# Substitutions in a minibinder against archaeal DinB

The target is the archaeal damage-inducible protein DinB, or possibly one domain of it. Its binding site is a largely helical surface mixing hydrophobic and charged side chains. All structures and outcomes here come from computation, not from experiment.

Target sequence: MSLLLRMGQYTLWADERIWEVVQTLTDEEFSQTCDEKSGCIRDRYLHMAQGHSQLYHRWINENSEKKELESLSRDGLFSFLHHCNGLIMDLIQGNGFDAAKIPFSSGEILLTMEEMVFNIINHATYHRAQIVLLLRQLGKSVNATDYVPYLIEINNCQ

Starting binder, 86 residues: MSSSSALASTPRGRAILRREYRLYFRRKLRGTANYTAEVLGLSPEDRARLLAAARRLAEELTDRATRGEKVFAVREFERMARKVLA

Backbone model:
């Protein structure tokens, strides 16, 4: 197992631990703006889903199916993130490591497949931290989602 | 070998890898099945059949990955789902 494969498995585990709390929210709590700068938990999920989908489809340089992610249910947004994770993980298992030009607002950047996957994983970690803070503002408790707790869990085997 | 190959060289390392693969595939295929059920608007019966098949596939993929096989979870899921929902 490569480190990158393990990191992708970790990020799914962390996403699920946060989801265990997020799925218990009322619809009002899920869409509640804590302040104008913080946004809401739904905004964090939507941003991650849009970023993951756009980056993956641009990497494979195929016609991307337009997805009305804003019309998905809360469960649908979470399940879409899981779907995108799986497509990226299958790419890591199967194919080469050629670089691709990925358009961004500031122009194109040259990325390897490994860098694309690292960016997606690191970006998810960034947004999970924001979700944890928003959940705490709503008075919710969240189990630890950092990498060391994950290592402890997978080491708890006999 | 890669950095994770040191884990595979010991009985404890292999046990850790097996636990990690099992945790991943169970979560992964359940999420993929839920996504598929929502996108396709599956009946409760078809959703339940798909979830049950996904759980069996997760056990199979865990065993294969633990033996060192490269595993393509989404491709394997799509193949299974076509048979289940046919």
């Amino acid at each position: 197992m490569s480190l990158l494969l393990r990191m992708g498995q970790y990020t799914l585990w962390a996403d699920e631990r946060i989801w265990e709390v997020v799925q218990t929210l009322t619809d009002e709590e899920f869409s509640q703006t804590c302040d104008e700068k913080s946004g809401c938990i739904r905004d964090r999920y939507l941003h991650m889903a849009q970023g993951h989908s756009q980056l993956y489809h641009r990497w494979i340089n195929e016609n991307s199916e337009k997805k009305e992610l804003e019309s998905l249910s809360r469960d649908g947004l979470f399940s879409f993130l899981h779907h995108c994770n799986g497509l990226i993980m299958d790419l890591i298992q199967g194919n080469g490591f050629d670089a691709a030009k990925i358009p961004f607002s500031s122009g194109e950047i040259l990325l390897t497949m490994e860098e694309m996957v690292f960016n997606i994983i690191n970006h998810a970690t960034y947004h999970r931290a924001q979700i944890v803070l928003l959940l705490r503002q709503l008075g919710k408790s969240v189990n630890a989602t950092d990498y060391v707790p994950y290592l402890i869990e997978i080491n708890n085997c006999q | 070998m890669s950095s994770s190959s040191a884990l595979a060289s010991t009985p404890r390392g292999r046990a850790i890898l097996r636990r990690e693969y099992r945790l991943y595939f169970r979560r992964k295929l359940r999420g993929t099945a839920n996504y598929t059920a929502e996108v396709l608007g599956l009946s409760p019966e078809d959703r339940a059949r798909l979830l049950a098949a996904a759980r069996r596939l997760a056990e199979e993929l865990t065993d294969r990955a633990t033996r060192g096989e490269k595993v393509f979870a989404v491709r394997e899921f799509e193949r299974m789902a076509r048979k289940v929902l046919a």

The binder's second helix runs across the site, while a loop and the start of its fourth helix meet target Asp90 and Gln93. Each candidate is made from, and compared with, the working design, the best so far. All substitutions are in the binder.

## p.Tyr21Gln, p.Tyr35Trp and p.Phe72Glu

In the second helix, binder Tyr21 touches target Met1, and Tyr35 touches target Ser79 and His83. In the loop, binder Phe72 rests against target Asp90, Gln93 and Gly94. The predicted effect of these substitutions is to reduce binding greatly. No reliable complex emerges, so new contacts cannot be described. A glutamate beside target Asp90 might be repelled, but any of the changes could contribute.

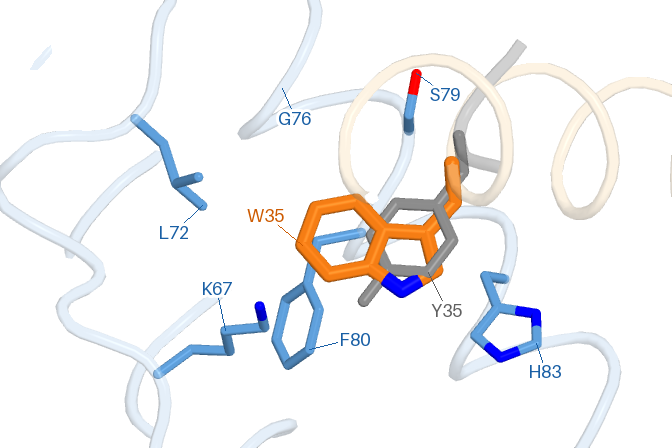
Binder p.Tyr35Trp near target Ser79, Phe80 and His83, with the old side chain gray, the new one orange and target residues blue. These views use one predicted model apiece and draw its polar contacts as dashes; the description keeps to bonds found in a majority of the models.

## p.Glu76Asp

Binder Glu76, in the fourth helix, has no consistent contact with the target. Predicted binding after p.Glu76Asp is about the same. The shorter acid also stays clear, which probably explains the tolerance.

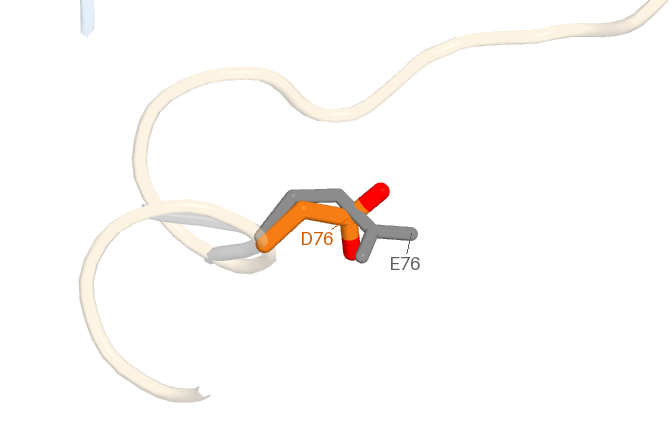
Binder p.Glu76Asp, with no target residue close enough to draw.

## p.Tyr24Leu and p.Phe72Leu

Binder Tyr24, in the second helix, lies against target Gln9 and Leu12 and hydrogen-bonds to Asn85; binder Phe72 covers the patch around target Gln93. The pair sharply weakens predicted binding. Leu24 keeps only target Gln9, and Leu72 no longer reaches target Gly94. Leucine is hydrophobic but probably lacks the reach of either ring, and it has no hydroxyl for hydrogen bonding.

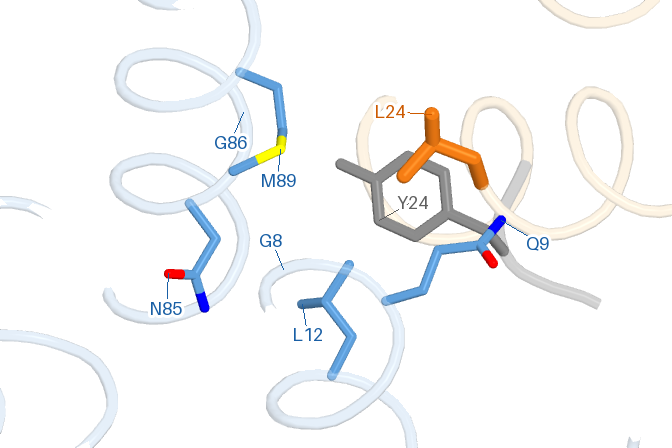
Binder p.Tyr24Leu near target Gln9, Leu12 and Asn85.

## p.Tyr35Asp, p.Phe72Asn and p.Arg75Ala

Binder Tyr35 and Phe72 both press rings against the target, while Arg75, in the fourth helix, hydrogen-bonds through its backbone to target Asp90. With these substitutions, expected binding goes down steeply. The complex cannot be modelled with confidence. Since alanine retains a backbone amide, the lost rings are the likelier cause.

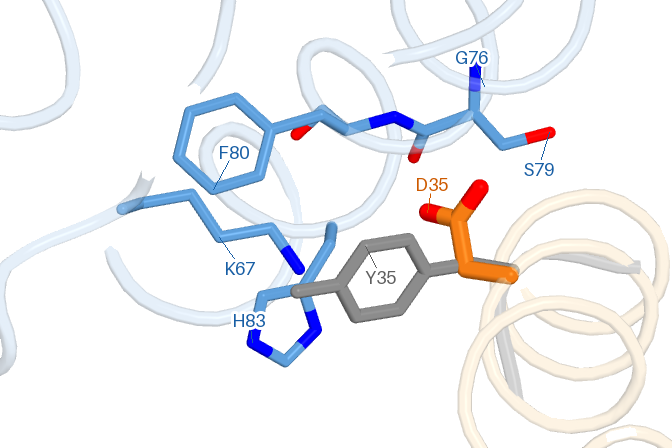
Binder p.Tyr35Asp near target Ser79, Phe80 and His83, with the variant laid onto the earlier design's pose.

## p.Ile16Val, p.Tyr21Asn and p.Thr32Ser

Along the second helix, binder Ile16 touches target Ile154 and Asn155, Tyr21 touches target Met1, and Thr32 has no lasting partner. This candidate is predicted to be a better binder than the working design, and it takes over that role.

Val16 keeps both contacts and adds target Cys157. Asn21 hydrogen-bonds to target Gln9, which binder Glu20 ceases to do, and Ser32 remains unengaged. Smaller side chains may let the helix settle more comfortably, though no single substitution can be credited.

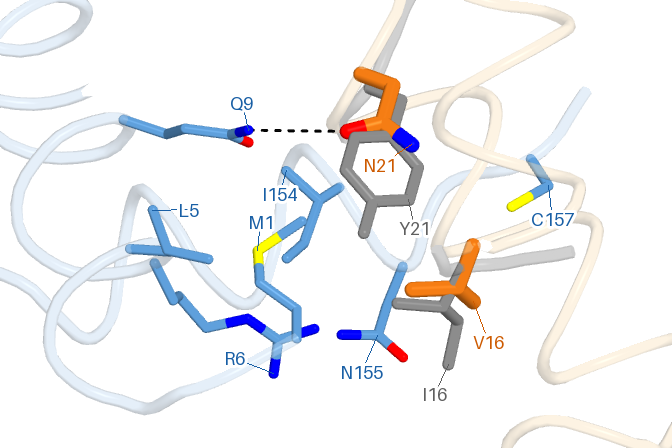
Binder p.Ile16Val and p.Tyr21Asn near target Met1, Gln9, Ile154 and Cys157.

## p.Arg19Gln and p.Asn34Thr

In the same helix, binder Arg19 hydrogen-bonds to the backbone of target Glu153 and Asn156 and lies against Ile154 and Cys157. Binder Asn34 grazes target Ser79. These substitutions do essentially nothing to predicted binding and are not kept. Gln19 preserves all but the Asn156 bond, and Thr34 sits more firmly on Ser79, so small losses and gains may cancel.

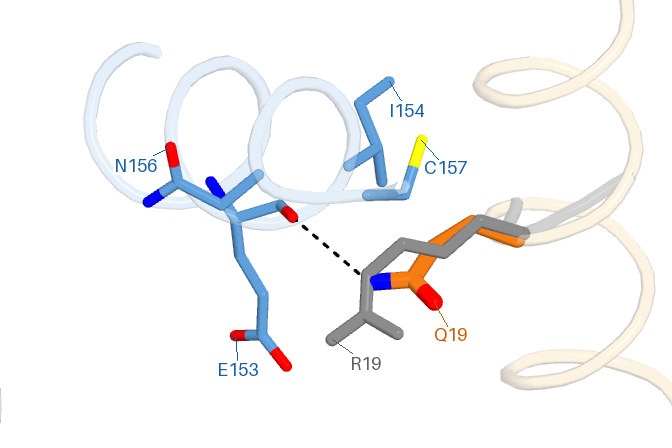
Binder p.Arg19Gln near target Glu153, Ile154, Asn156 and Cys157.

## p.Glu20Met and p.Arg27Asp

Binder Glu20, also in the second helix, forms a salt bridge with target Arg6, hydrogen-bonds to Tyr150 and touches Met1 and Ile154. Binder Arg27 leans on target Glu16. Modelled binding after both substitutions is about the same, and the working design stands.

Met20 touches target Arg6 and Ile154 without the polar bonds. Asp27 sits near the like charge of target Glu16 but pairs with target Arg17, while binder Arg19 pairs with target Glu153. These new salt bridges may offset the losses.

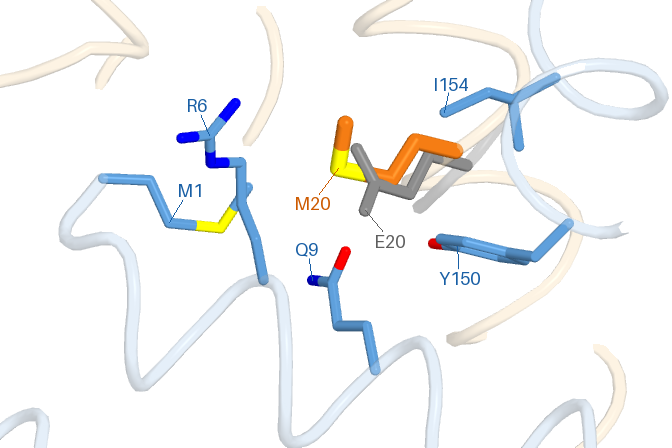
Binder p.Glu20Met near target Arg6, Tyr150 and Ile154.

## p.Phe72Pro

Binder Phe72 spreads its ring over target Asp90, Gln93 and Gly94. Made alone, p.Phe72Pro greatly weakens computed binding. Proline only brushes Asp90, and the distant bond from binder Asn21 to target Gln9 disappears. Lost packing would fit the poor showing of the other candidates altered here, although proline may also distort the loop.

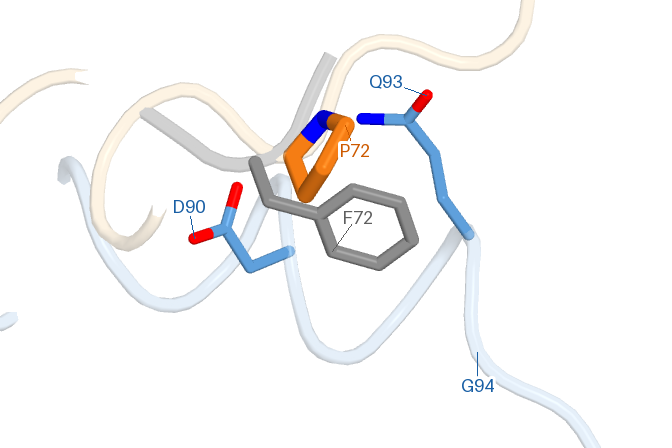
Binder p.Phe72Pro near target Asp90, Gln93 and Gly94.

## p.Arg27Gly and p.Val74His

Binder Arg27 rests on target Glu16. Binder Val74, in the fourth helix, contacts target Gly86, Leu87 and Asp90, with a backbone hydrogen bond to the aspartate. With these substitutions, predicted binding goes up, and both enter the working design.

Gly27 hardly meets the target, while His74 keeps the backbone bond and the packing on Gly86 and Leu87. Binder Tyr35 gains target Leu72, and binder Arg19 forms a salt bridge with target Glu153. Removing the bulky arginine may let the helix reseat, but the two effects cannot be separated.

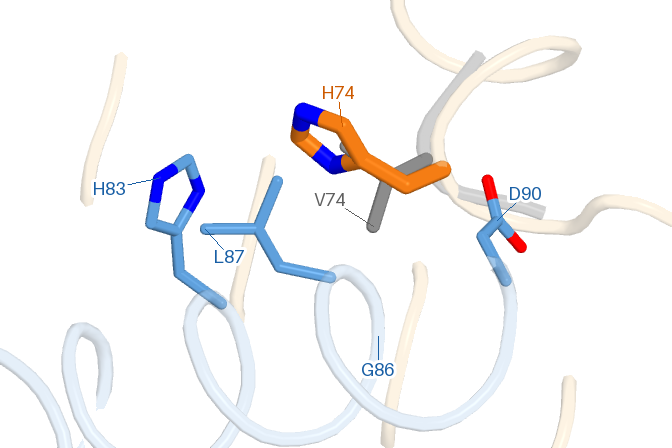
Binder p.Val74His near target His83, Gly86, Leu87 and Asp90.

## p.Tyr35Phe and p.Glu38Met

Binder Tyr35 now contacts target Leu72, Ser79, Phe80 and His83. A turn further along, binder Glu38 hydrogen-bonds to target Ser73 and the backbone of Gly76, despite the nearby negative charge of Asp75. This candidate is predicted to be a much poorer binder than the working design. Phe35 loses Leu72, and Met38 merely touches Gly76. Both changes remove polar groups, and the lost hydrogen bonds are a plausible cause.

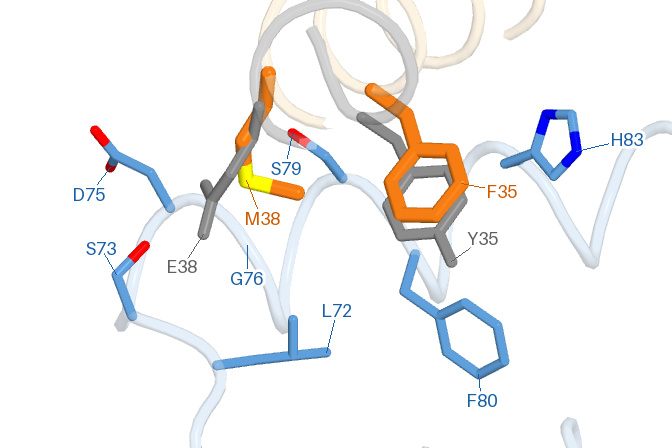
Binder p.Tyr35Phe and p.Glu38Met near target Leu72, Ser73, Gly76 and Phe80.

## p.Arg30Lys

Binder Arg30, in the second helix, forms a salt bridge with target Glu16. The substitution does essentially nothing to expected binding and is not carried forward. Lys30 finds no stable partner, suggesting that the bridge contributes little.

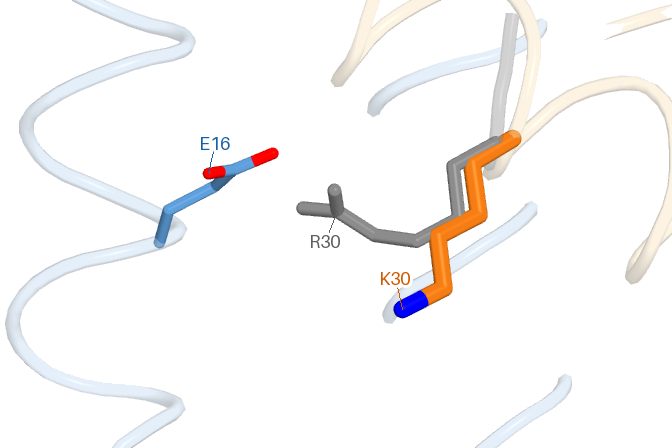
Binder p.Arg30Lys near target Glu16.

## p.Val16Gln, p.Arg30Tyr and p.Phe72Gln

Binder Val16 sits against target Ile154, Asn155 and Cys157, binder Arg30 pairs with target Glu16, and binder Phe72 covers the Gln93 patch. Predicted binding after these substitutions is far weaker. Gln16 retains only Ile154, while Tyr30 and Gln72 lose steady contact. Because p.Arg30Lys gives up the salt bridge at little cost, the lost packing at binder positions 16 and 72 probably matters more.

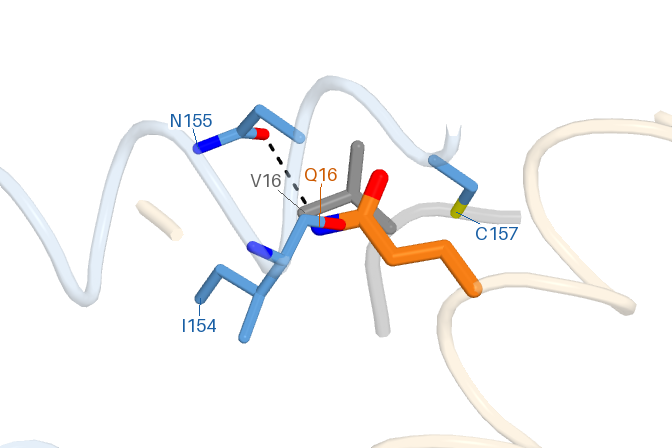
Binder p.Val16Gln near target Ile154, Asn155 and Cys157.

## p.Lys28Tyr and p.Tyr35Gln

Binder Lys28, in the second helix, touches target Gly86, and binder Tyr35 spans the patch from target Leu72 to His83. Together the substitutions markedly weaken modelled binding. Tyr28 adds target Leu12 and His82, but Gln35 keeps only Ser79, and binder Glu38 loses its bond to the backbone of target Ser73. The new ring apparently cannot replace the old one, and may itself be too bulky.

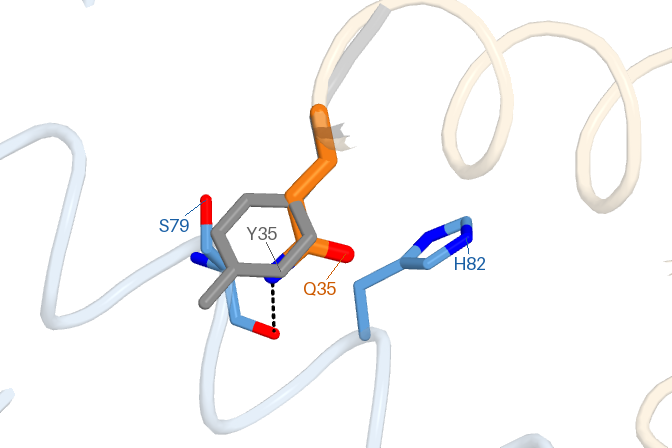
Binder p.Tyr35Gln near target Ser79 and His82, with the old binder laid onto the new pose.

## p.Glu20Met and p.Ser32Thr

Binder Glu20 bonds to target Arg6 and Tyr150 and touches Met1, Gln9 and Ile154; binder Ser32 skims target His83. With this pair, computed binding goes down sharply. Met20 keeps only packing on Arg6 and Ile154, and Thr32 still skims His83.

Methionine is tolerated in the earlier candidate with p.Arg27Asp, so its cost may depend on whether new salt bridges compensate. A contribution from threonine cannot be excluded.

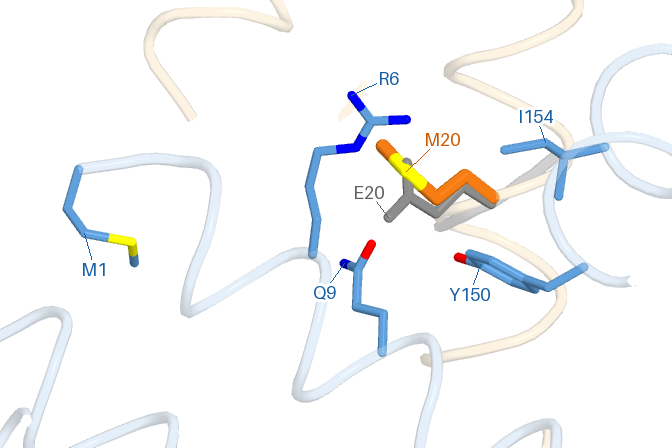
Binder p.Glu20Met near target Arg6, Gln9, Tyr150 and Ile154.

## p.Lys28Val

Binder Lys28 contacts only target Gly86. With p.Lys28Val alone, the candidate is predicted to be a better binder and becomes the working design. Val28 packs against target Leu12, and binder Ser32 settles onto target His83. A compact hydrophobic side chain probably suits the leucine better than a long, charged one.

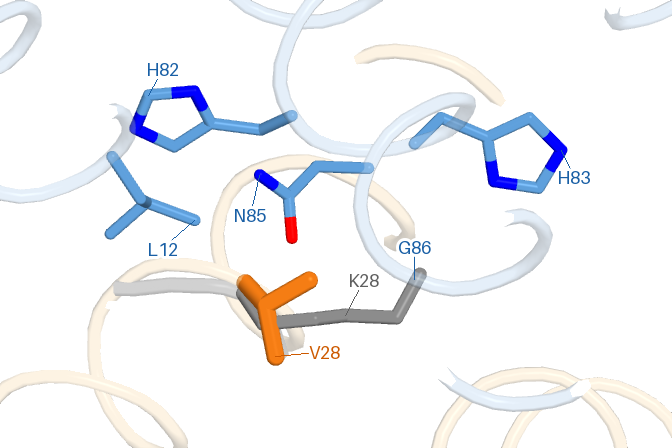
Binder p.Lys28Val near target Leu12, His83 and Gly86.

## The resulting design

The best design overall carries p.Ile16Val, p.Tyr21Asn, p.Arg27Gly, p.Lys28Val, p.Thr32Ser and p.Val74His. It is predicted to bind far better than the starting binder, with a confidently modelled interface.

Final sequence: MSSSSALASTPRGRAVLRRENRLYFRGVLRGSANYTAEVLGLSPEDRARLLAAARRLAEELTDRATRGEKVFAHREFERMARKVLA

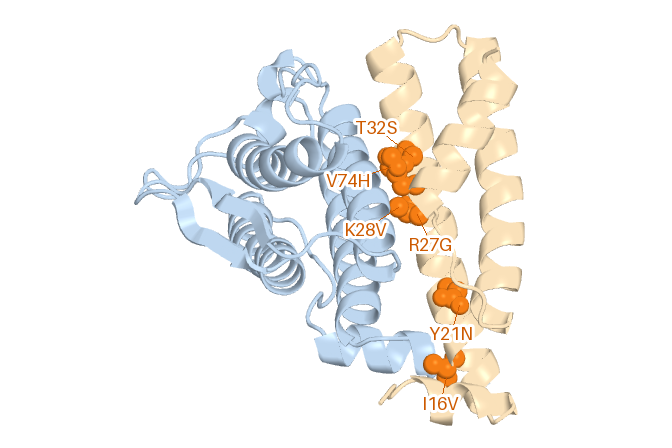
The whole final complex, with the target pale blue, the binder pale orange and side chains that differ from the start as orange spheres.

## What DinB wants from a binder

The predictions favor aromatic residues at binder positions 72, 35 and 24: phenylalanine over target Asp90 to Gly94, tyrosine against target Phe80 and His83, and tyrosine reaching target Asn85. Of these, only position 72 is tested alone.

They also favor compact hydrophobic residues at binder position 28, facing target Leu12, and probably at 16, facing target Ile154. Binder Glu38 and Glu20 appear worth keeping for their polar bonds to target Ser73, Arg6 and Tyr150, as do the backbone bonds from binder residues 73 to 75 to target Asp90. Asn21, Gly27, Ser32 and His74 are favored only as parts of combinations, while binder positions 19, 30, 34 and 76 tolerate modest changes.

The changes to avoid, on these predictions, are replacing the rings with smaller or polar side chains, placing proline at binder position 72, and removing the interface glutamates without compensating contacts.